# An antibody Fv on the surface of ThiS

The starting design was an antibody Fv set against ThiS, a small bacterial protein of thiamine biosynthesis.

Target sequence: MPSSITITVDGLAESVPQDTSLPQLILLHQAQHKDLIVEINGRFVHPREYEQVSFAQGDRVELIHPAFGG

Starting design: VH: EVQLVESGGGLVQPGGSLRLSCAASGFTFSTSIMHWVRQAPGKGLEWVGLILPYFGGTIYDPKFQDRATISADNSKNTAYLQMNSLRAEDTAVYYCARSKDFYLDYWGQGTLVTVSS VL: DIQMTQSPSSLSASVGDRVTITCRASRDIDYFLNWYQQKPGKAPKVLIYYADRLLEGVPSRFSGSGSGTDYTLTISSLQPEDFATYYCLQNDGNTFTFGQGTKVEIK

This is the structural model for those sequences.
């Protein structure tokens, strides 16, 4: 039984298992990787580092697509 | 040790349905990503879809979206694939696989579904 | 929806040969590409993820490279156990798409 933490994603609170990976969170929100900017607590996360992300209670996650088309 | 065991394959008539099971052990099932992948005899791999068992969210290849349903039962550590309106081209070995990150690191042995009249 | 075109569809090679297999995506997939090996009658096994990162236990003769739409798997000196079918897989578009596969056969 995984323990849960509360994070915010694009300003909305979410309860997730503490071992949730960033790839899982991206899939959950159906965010395309193309032109995706990920920030955690105001810090940019490069795609090469996605697998290394660990979430903590209270983390602020932004999944941002800039305003130009594919 | 991580283990995935598919079951529920067999002979099915065209227009029928299949329901496959993927029993998982050796890891925390609910916080994994569970995938279904199929392979027609002598052909390549074809991704069907996935489920996030803790969240219940599913994503499908558009080719299957109108007739495939993936589900999970966390109390049984089991993922399921239901497919309806089967055709001969659905004859394949159906694999389940796990991922946590960017890749499918553990696979089951597969279960054969044969669709013939 | 991302299309993956893998080439060649098959090749014949001898032990010791350098083998190169390519995948082309219909759009930039920004290194979100895996390589899998499958031997007859067995499930696939992941070799490489994020285009160039080898999984633990994968021999160093395997390497991945590429960027944008074009990605390559290289086997620097083919060994008897490397005769298999190889698949690329993209996971950039929230769906997962395999290439058609490349069968590597003994010459």
């Amino acid at each position: 039984m995984p323990s849960s933490i509360t994070i915010t994603v694009d300003g909305l609170a979410e309860s997730v298992p503490q071992d949730t990976s960033l790839p899982q969170l991206i899939l959950l929100h159906q965010a395309q990787h193309k032109d995706l900017i990920v920030e955690i607590n105001g810090r940019f996360v490069h795609p090469r580092e996605y697998e290394q992300v660990s979430f903590a209670q209270g983390d602020r996650v932004e999944l941002i697509h800039p305003a130009f088309g594919g | 040790e991580v283990q995935l065991v598919e079951s529920g394959g067999g002979l099915v008539q065209p227009g029928g349905s299949l329901r496959l099971s993927c029993a998982a052990s050796g890891f925390t099932f609910s916080t994994s990503i569970m995938h279904w992948v199929r392979q027609a005899p002598g052909k390549g791999l074809e991704w069907v879809g996935l489920i996030l068992p803790y969240f219940g969210g599913t994503i499908y290849d558009p080719k299957f979206q109108d007739r495939a349903t993936i589900s999970a039962d966390n109390s049984k550590n089991t993922a399921y694939l239901q497919m309806n309106s089967l055709r001969a081209e659905d004859t394949a070995v159906y694999y389940c696989a796990r991922s946590k990150d960017f890749y499918l690191d553990y696979w089951g042995q597969g279960t054969l579904v044969t669709v013939s009249s | 929806d991302i299309q993956m075109t893998q080439s060649p569809s098959s090749l014949s090679a001898s032990v010791g040969d350098r083998v190169t297999i390519t995948c082309r995506a219909s759009r930039d997939i920004d290194y979100f590409l895996n390589w899998y090996q499958q031997k007859p009658g067995k499930a696939p096994k992941v070799l490489i993820y994020y285009a160039d990162r080898l999984l633990e236990g994968v021999p160093s003769r395997f390497s991945g490279s590429g960027s944008g739409t074009d990605y390559t798997l290289t086997i620097s000196s083919l060994q008897p156990e490397d005769f298999a079918t190889y698949y690329c897989l993209q996971n950039d578009g929230n769906t997962f798409t395999f290439g058609q596969g490349t069968k590597v056969e003994i010459k």

HC and LC mark the binder's heavy and light chains, each numbered sequentially rather than by an antibody scheme. All structures and binding effects described here were predicted by computer, and none was measured at the bench.

The heavy chain covered the target's helix from P23 to L28 and the neighbouring strand at V16 and P17. The light chain lay across the target's loop from Q30 to H33 and reached a second helix at P47, R48 and E51. Each mutant carried one edit to the running best, which was initially this design.

## CDR-H3 and the target's helices

Should HC D101H be made, the prediction ran, recognition of the target would improve. The aspartate had only grazed target P23 and E51, whereas histidine settled against E51. Removing a negative charge beside a glutamate probably helped, and the ring may have added useful surface. This mutant became the running best.

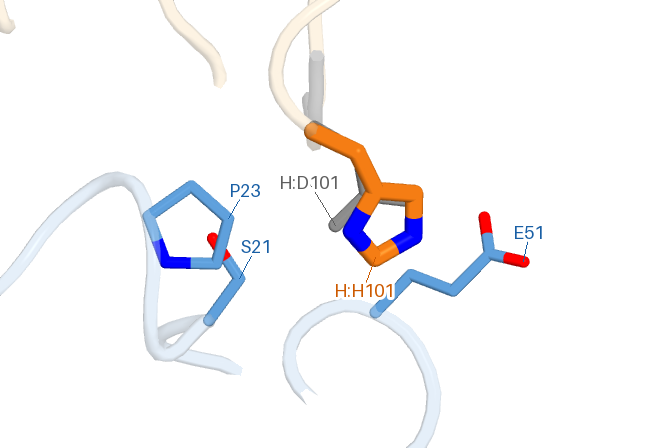
HC D101H near target S21, P23 and E51, with the old side chain gray, the new one orange and target residues blue. Here and below, any dashes link polar atoms that lie close in one sampled model; the discussion ignores those that don't recur across predictions.

Predicted affinity after HC F102M stood about level with that of the running best. The phenylalanine had touched target P23, I26, L27 and H33, while methionine lay against target Y50 instead. New light-chain contacts, including a salt bridge from LC D28 to target K34, may have offset the losses. The edit was not kept.

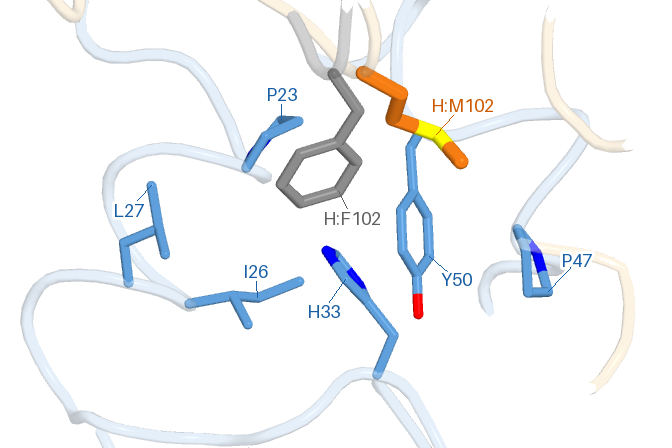
HC F102M with target P23, I26, L27, H33, P47 and Y50.

The HC F102L variant engaged the target about as strongly in the model as the running best did. Of the ring's partners, leucine retained only target P23, while LC D92 picked up target K34. With methionine also tolerated, an aromatic ring seemed dispensable here, though phenylalanine stayed.

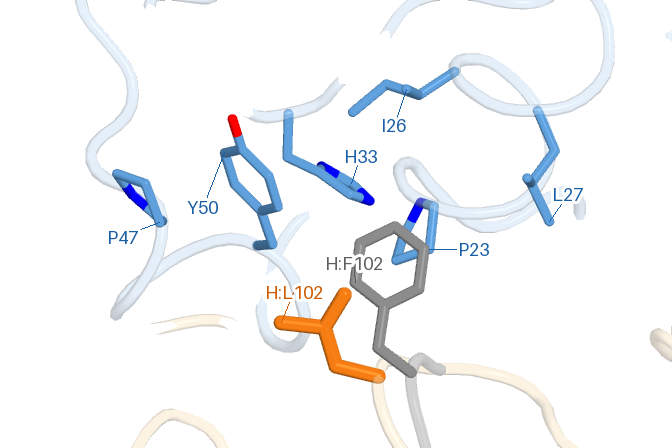
HC F102L with target P23, I26, L27, H33, P47 and Y50.

With HC K100R, predicted recognition continued essentially unaltered. Arginine preserved the hydrogen bonds involving main-chain atoms at target D19 and S21, but lost lysine's salt bridge to D19 and hydrogen bond to Q24. Those exposed polar contacts were apparently worth little, perhaps because water competes for them. Lysine remained.

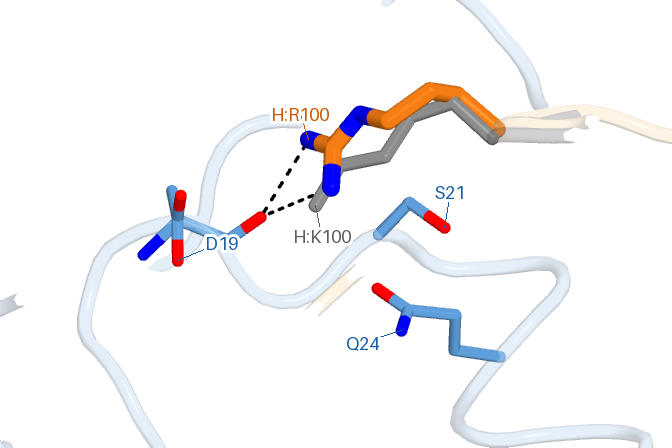
HC K100R beside target D19, S21 and Q24.

## The heavy-chain rim along the strand

Computed affinity after HC Y54E was on a par with the running best. Glutamate rested against target P17 as the CDR-H2 tyrosine had, with some reshuffling around target Q32 to K34. Tolerance of a charge suggested a partly exposed position. The edit was set aside.

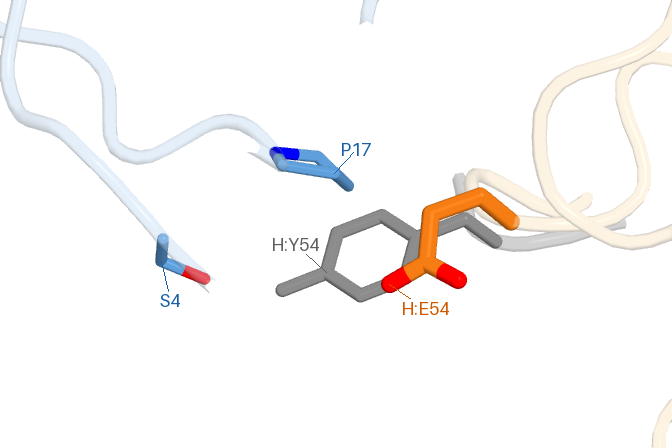
HC Y54E near target S4 and P17.

The HC Y54F variant was predicted to hold the target about as firmly as the running best did. The ring still met target P17, so the hydroxyl seemed to contribute little. Tyrosine was retained.

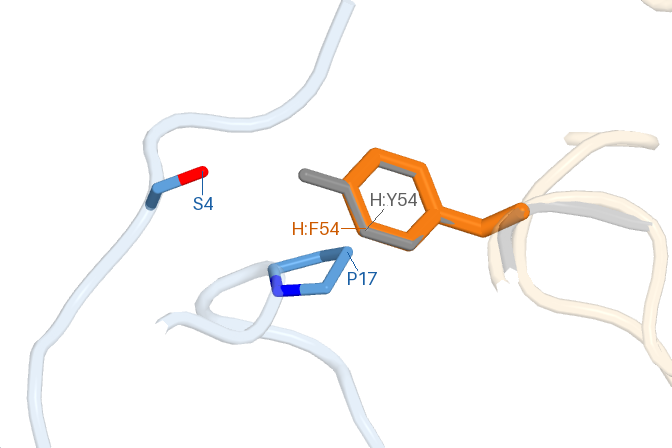
HC Y54F near target S4 and P17.

Making HC T31V in CDR-H1 left modelled recognition much as it was. Valine kept threonine's contacts with target P17 and D19 and added P2, but could not hydrogen-bond to D19. The main-chain bond to target Q24 passed to HC S32. The exchange looked roughly even and was not carried forward.

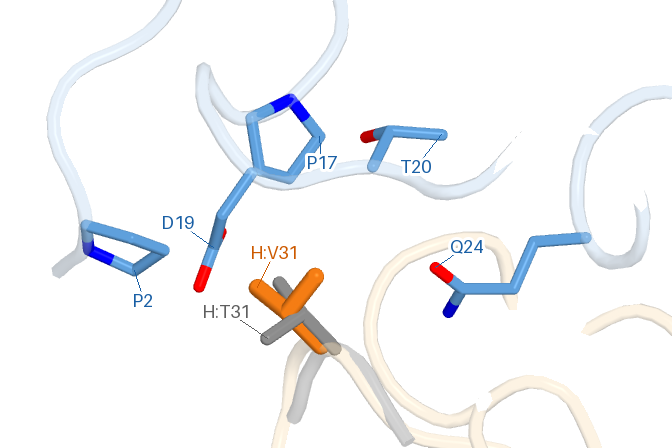
HC T31V among target P2, P17, D19, T20 and Q24.

## Around target L27 and K34

Predicted affinity after HC I33L fell below that of the running best. Leucine touched target Q24 and L27 just as the CDR-H1 isoleucine had, but HC L52 lost target L28, and HC F102 lost target I26 and L27. Since these side chains are isomers, shape was the likely issue: moving the branch may have unsettled the surrounding cluster.

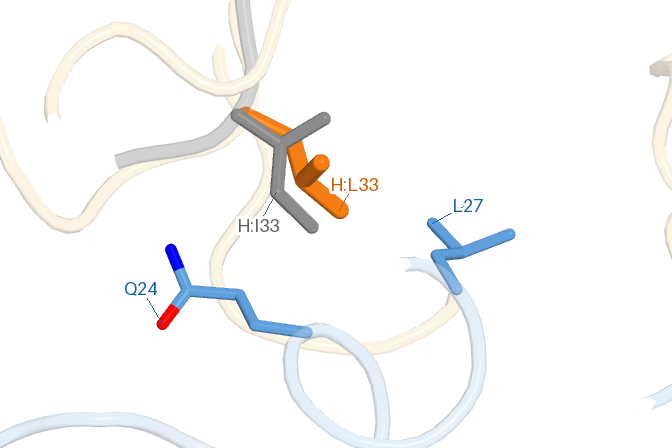
HC I33L against target Q24 and L27.

The HC I33W variant engaged the target far less strongly in the prediction than the running best did. Tryptophan reached target P23 as well as Q24 and L27, yet HC L52 and F102 lost the same contacts as with leucine. The large ring probably held its neighbours off the helix. Isoleucine stayed.

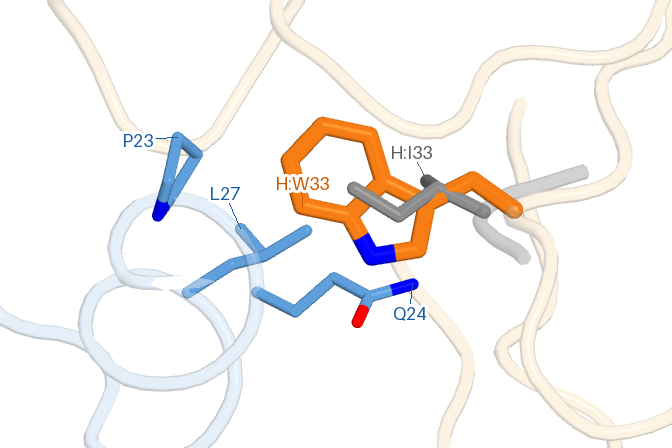
HC I33W against target P23, Q24 and L27.

With HC L50P, predicted recognition deteriorated sharply. Proline still touched target L27, but HC K100 lost its hydrogen bond to the target D19 backbone, and HC F102 left target I26 and L27. Proline lacks an amide hydrogen and restricts the main chain, so it may have distorted the strand leading into CDR-H2. The edit was discarded.

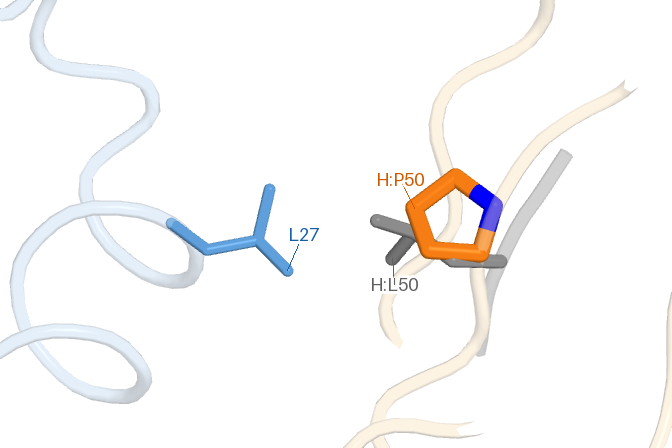
HC L50P beside target L27.

Modelled affinity after LC D28E stood roughly level with the running best. The CDR-L1 aspartate had no persistent partner, and the longer glutamate only brushed target K34. So fleeting an encounter between opposite charges presumably added little, and the edit was not adopted.

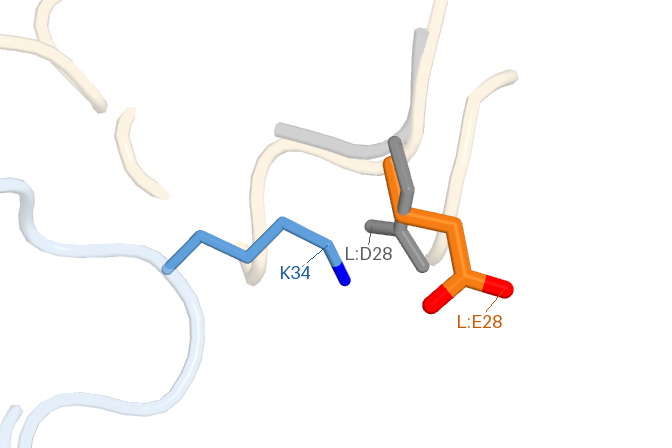
LC D28E near target K34.

The HC L52I variant was predicted to bind far more weakly than the running best. This CDR-H2 leucine had spanned target L27 and L28, whereas isoleucine held only L28. HC L50 also lost target L27, and HC F102 lost target I26; a new hydrogen bond from HC Y54 to target S4 did not compensate. Branching nearer the backbone seemed a poor fit, and leucine remained.

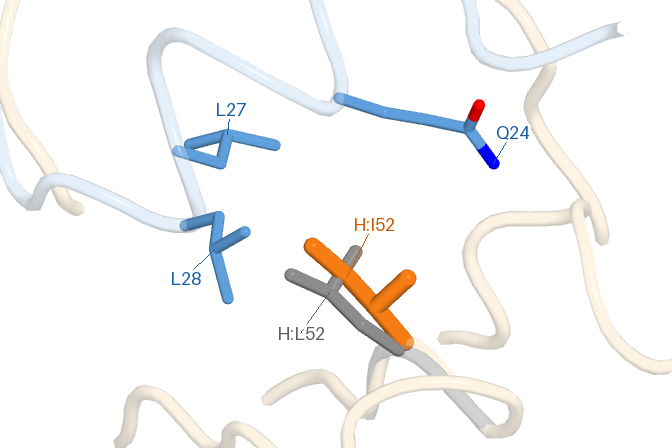
HC L52I with target Q24, L27 and L28.

When LC F32L was made, predicted recognition improved. The CDR-L1 phenylalanine had lain against target H33, P47 and Y50, while leucine met K34 instead. LC D28 also gained target K34, HC F102 moved from target H33 to Q32, and HC F55 gained target T20, although HC K100 lost its salt bridge. Removing the ring may have let the target loop seat more comfortably. This mutant, which also carried HC D101H, became the running best.

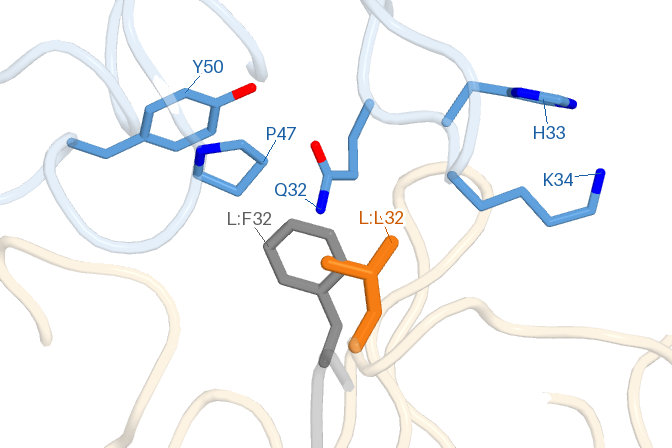
LC F32L with target Q32, H33, K34, P47 and Y50.

Computed affinity after HC I33F stood far below that of the new running best. Like tryptophan, phenylalanine added target P23 to isoleucine's Q24 and L27 contacts. Meanwhile HC L52 lost target L27 and HC F55 lost target T20. Again, a ring appeared to gain surface at its neighbours' expense, and the edit was dropped.

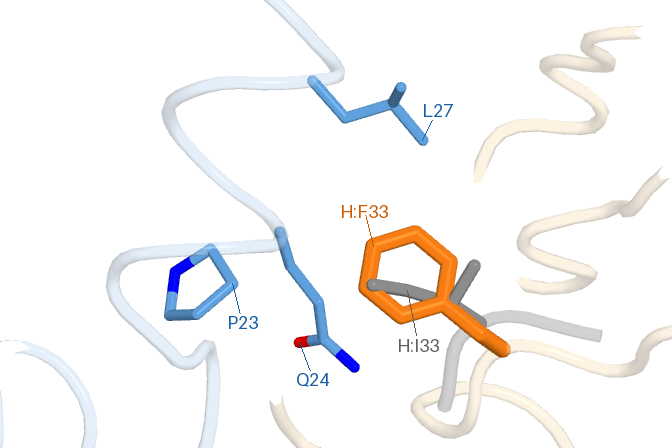
HC I33F against target P23, Q24 and L27.

## The light-chain loops and CDR-H2

The LC D92L variant engaged the target about as strongly as the running best, by prediction. This CDR-L3 aspartate had touched target K34 and hydrogen-bonded to its backbone; leucine gave up that bond and lay against H33 and K34. LC D28 gained a salt bridge to target K34, while LC D30 and L32 lost contact with it. The changes seemed to cancel, and aspartate stayed.

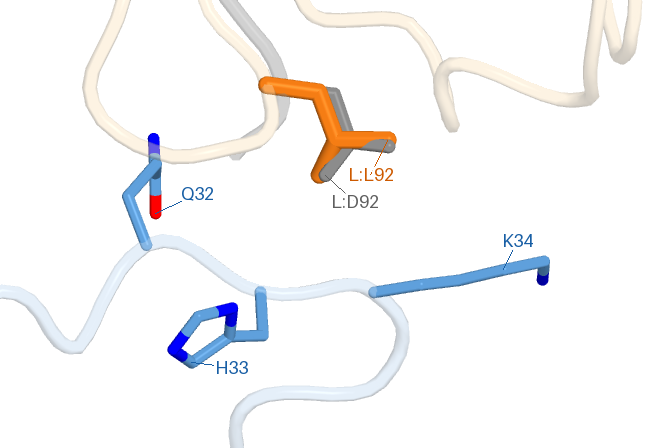
LC D92L beside target Q32, H33 and K34.

Made again on this newer background, HC Y54F left predicted recognition practically unchanged. Tyrosine had by now reached target M1 as well as P17, and phenylalanine kept only P17. Neither the hydroxyl nor the terminal contact appeared to matter much, and the edit was not kept.

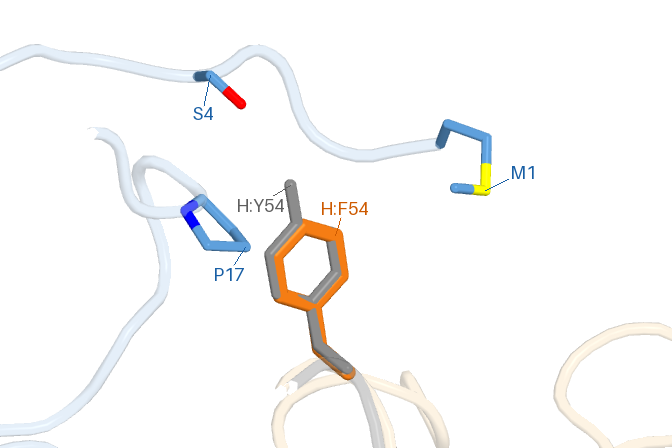
HC Y54F near target M1, S4 and P17.

Predicted affinity after LC L32D roughly matched that of the running best. Aspartate exchanged leucine's contact with target K34 for a hydrogen bond to Q32. Since such different side chains served equally, the earlier gain probably came from losing phenylalanine's bulk more than from leucine's hydrophobicity. Leucine was retained.

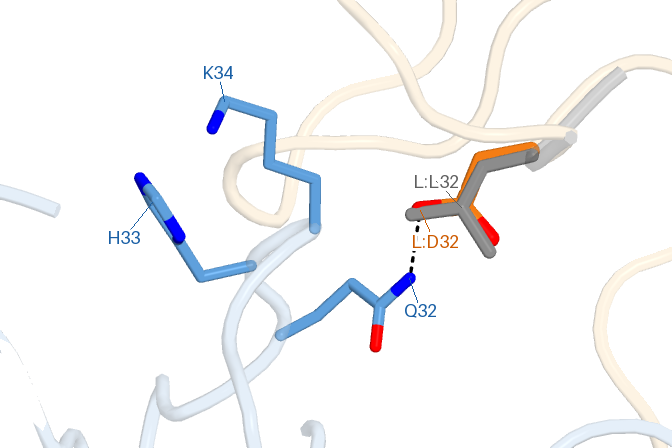
LC L32D beside target Q32, H33 and K34.

The HC L52V variant held the target far less strongly in the model than the running best did. Valine lost both target L27 and L28 and touched Q24 instead, while HC F55 lost target T20. Together with the isoleucine result, this suggested that the site needed leucine's reach and its branch farther from the backbone.

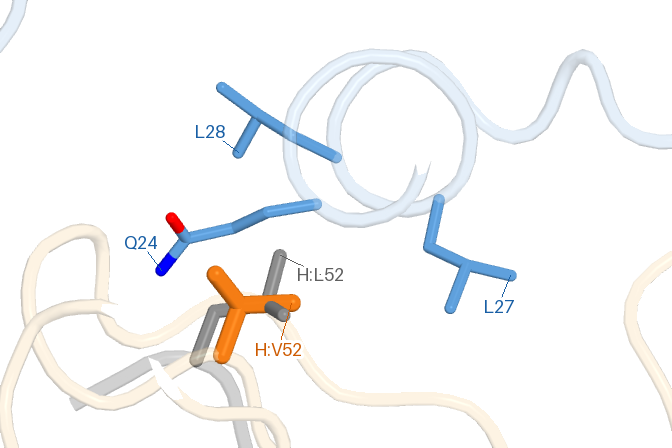
HC L52V with target Q24, L27 and L28.

## What the ThiS surface asks of a binder

The best design overall carried HC D101H and LC F32L. It was predicted to bind far better than the starting design, and its interface was modelled with confidence.

Final design: VH: EVQLVESGGGLVQPGGSLRLSCAASGFTFSTSIMHWVRQAPGKGLEWVGLILPYFGGTIYDPKFQDRATISADNSKNTAYLQMNSLRAEDTAVYYCARSKHFYLDYWGQGTLVTVSS VL: DIQMTQSPSSLSASVGDRVTITCRASRDIDYLLNWYQQKPGKAPKVLIYYADRLLEGVPSRFSGSGSGTDYTLTISSLQPEDFATYYCLQNDGNTFTFGQGTKVEIK

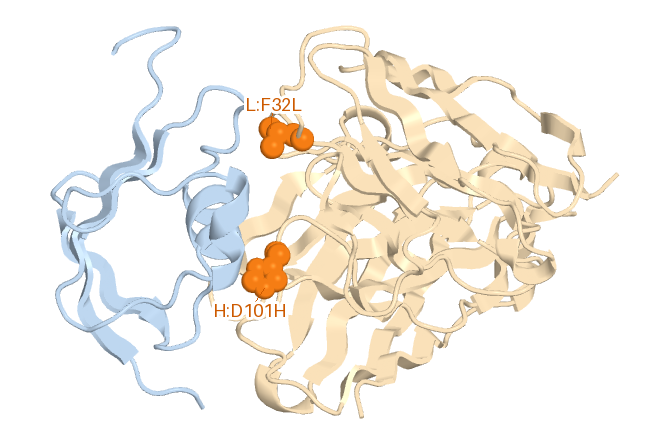
The whole final complex, with the target pale blue, the binder pale orange and side chains that differ from the start as orange spheres.

The predictions favored a closely fitted aliphatic cluster on the helix bearing target Q24, L27 and L28, with isoleucine at HC 33 and leucine at HC 52. They disfavored aromatic rings or leucine at HC 33, beta-branched side chains at HC 52, and proline in place of HC L50. Even swaps between isomers were costly here.

Beside target E51, they preferred histidine to aspartate at HC 101. Against the loop from target Q32 to K34, they favored something smaller than phenylalanine at LC 32, where leucine and aspartate did about equally well.

HC F102 accepted other sizeable hydrophobic residues, and HC 31, 54 and 100 and LC 28 and 92 tolerated the edits tried. HC F55 against the target strand, LC Y49 and HC Y103 at target E51, and LC N94 along target Q30 to Q32 also formed part of the final interface, but their preferences went untested. Overall, the predictions favored preserving the fit around target L27 and L28 and avoiding bulk at LC 32 and negative charge at HC 101.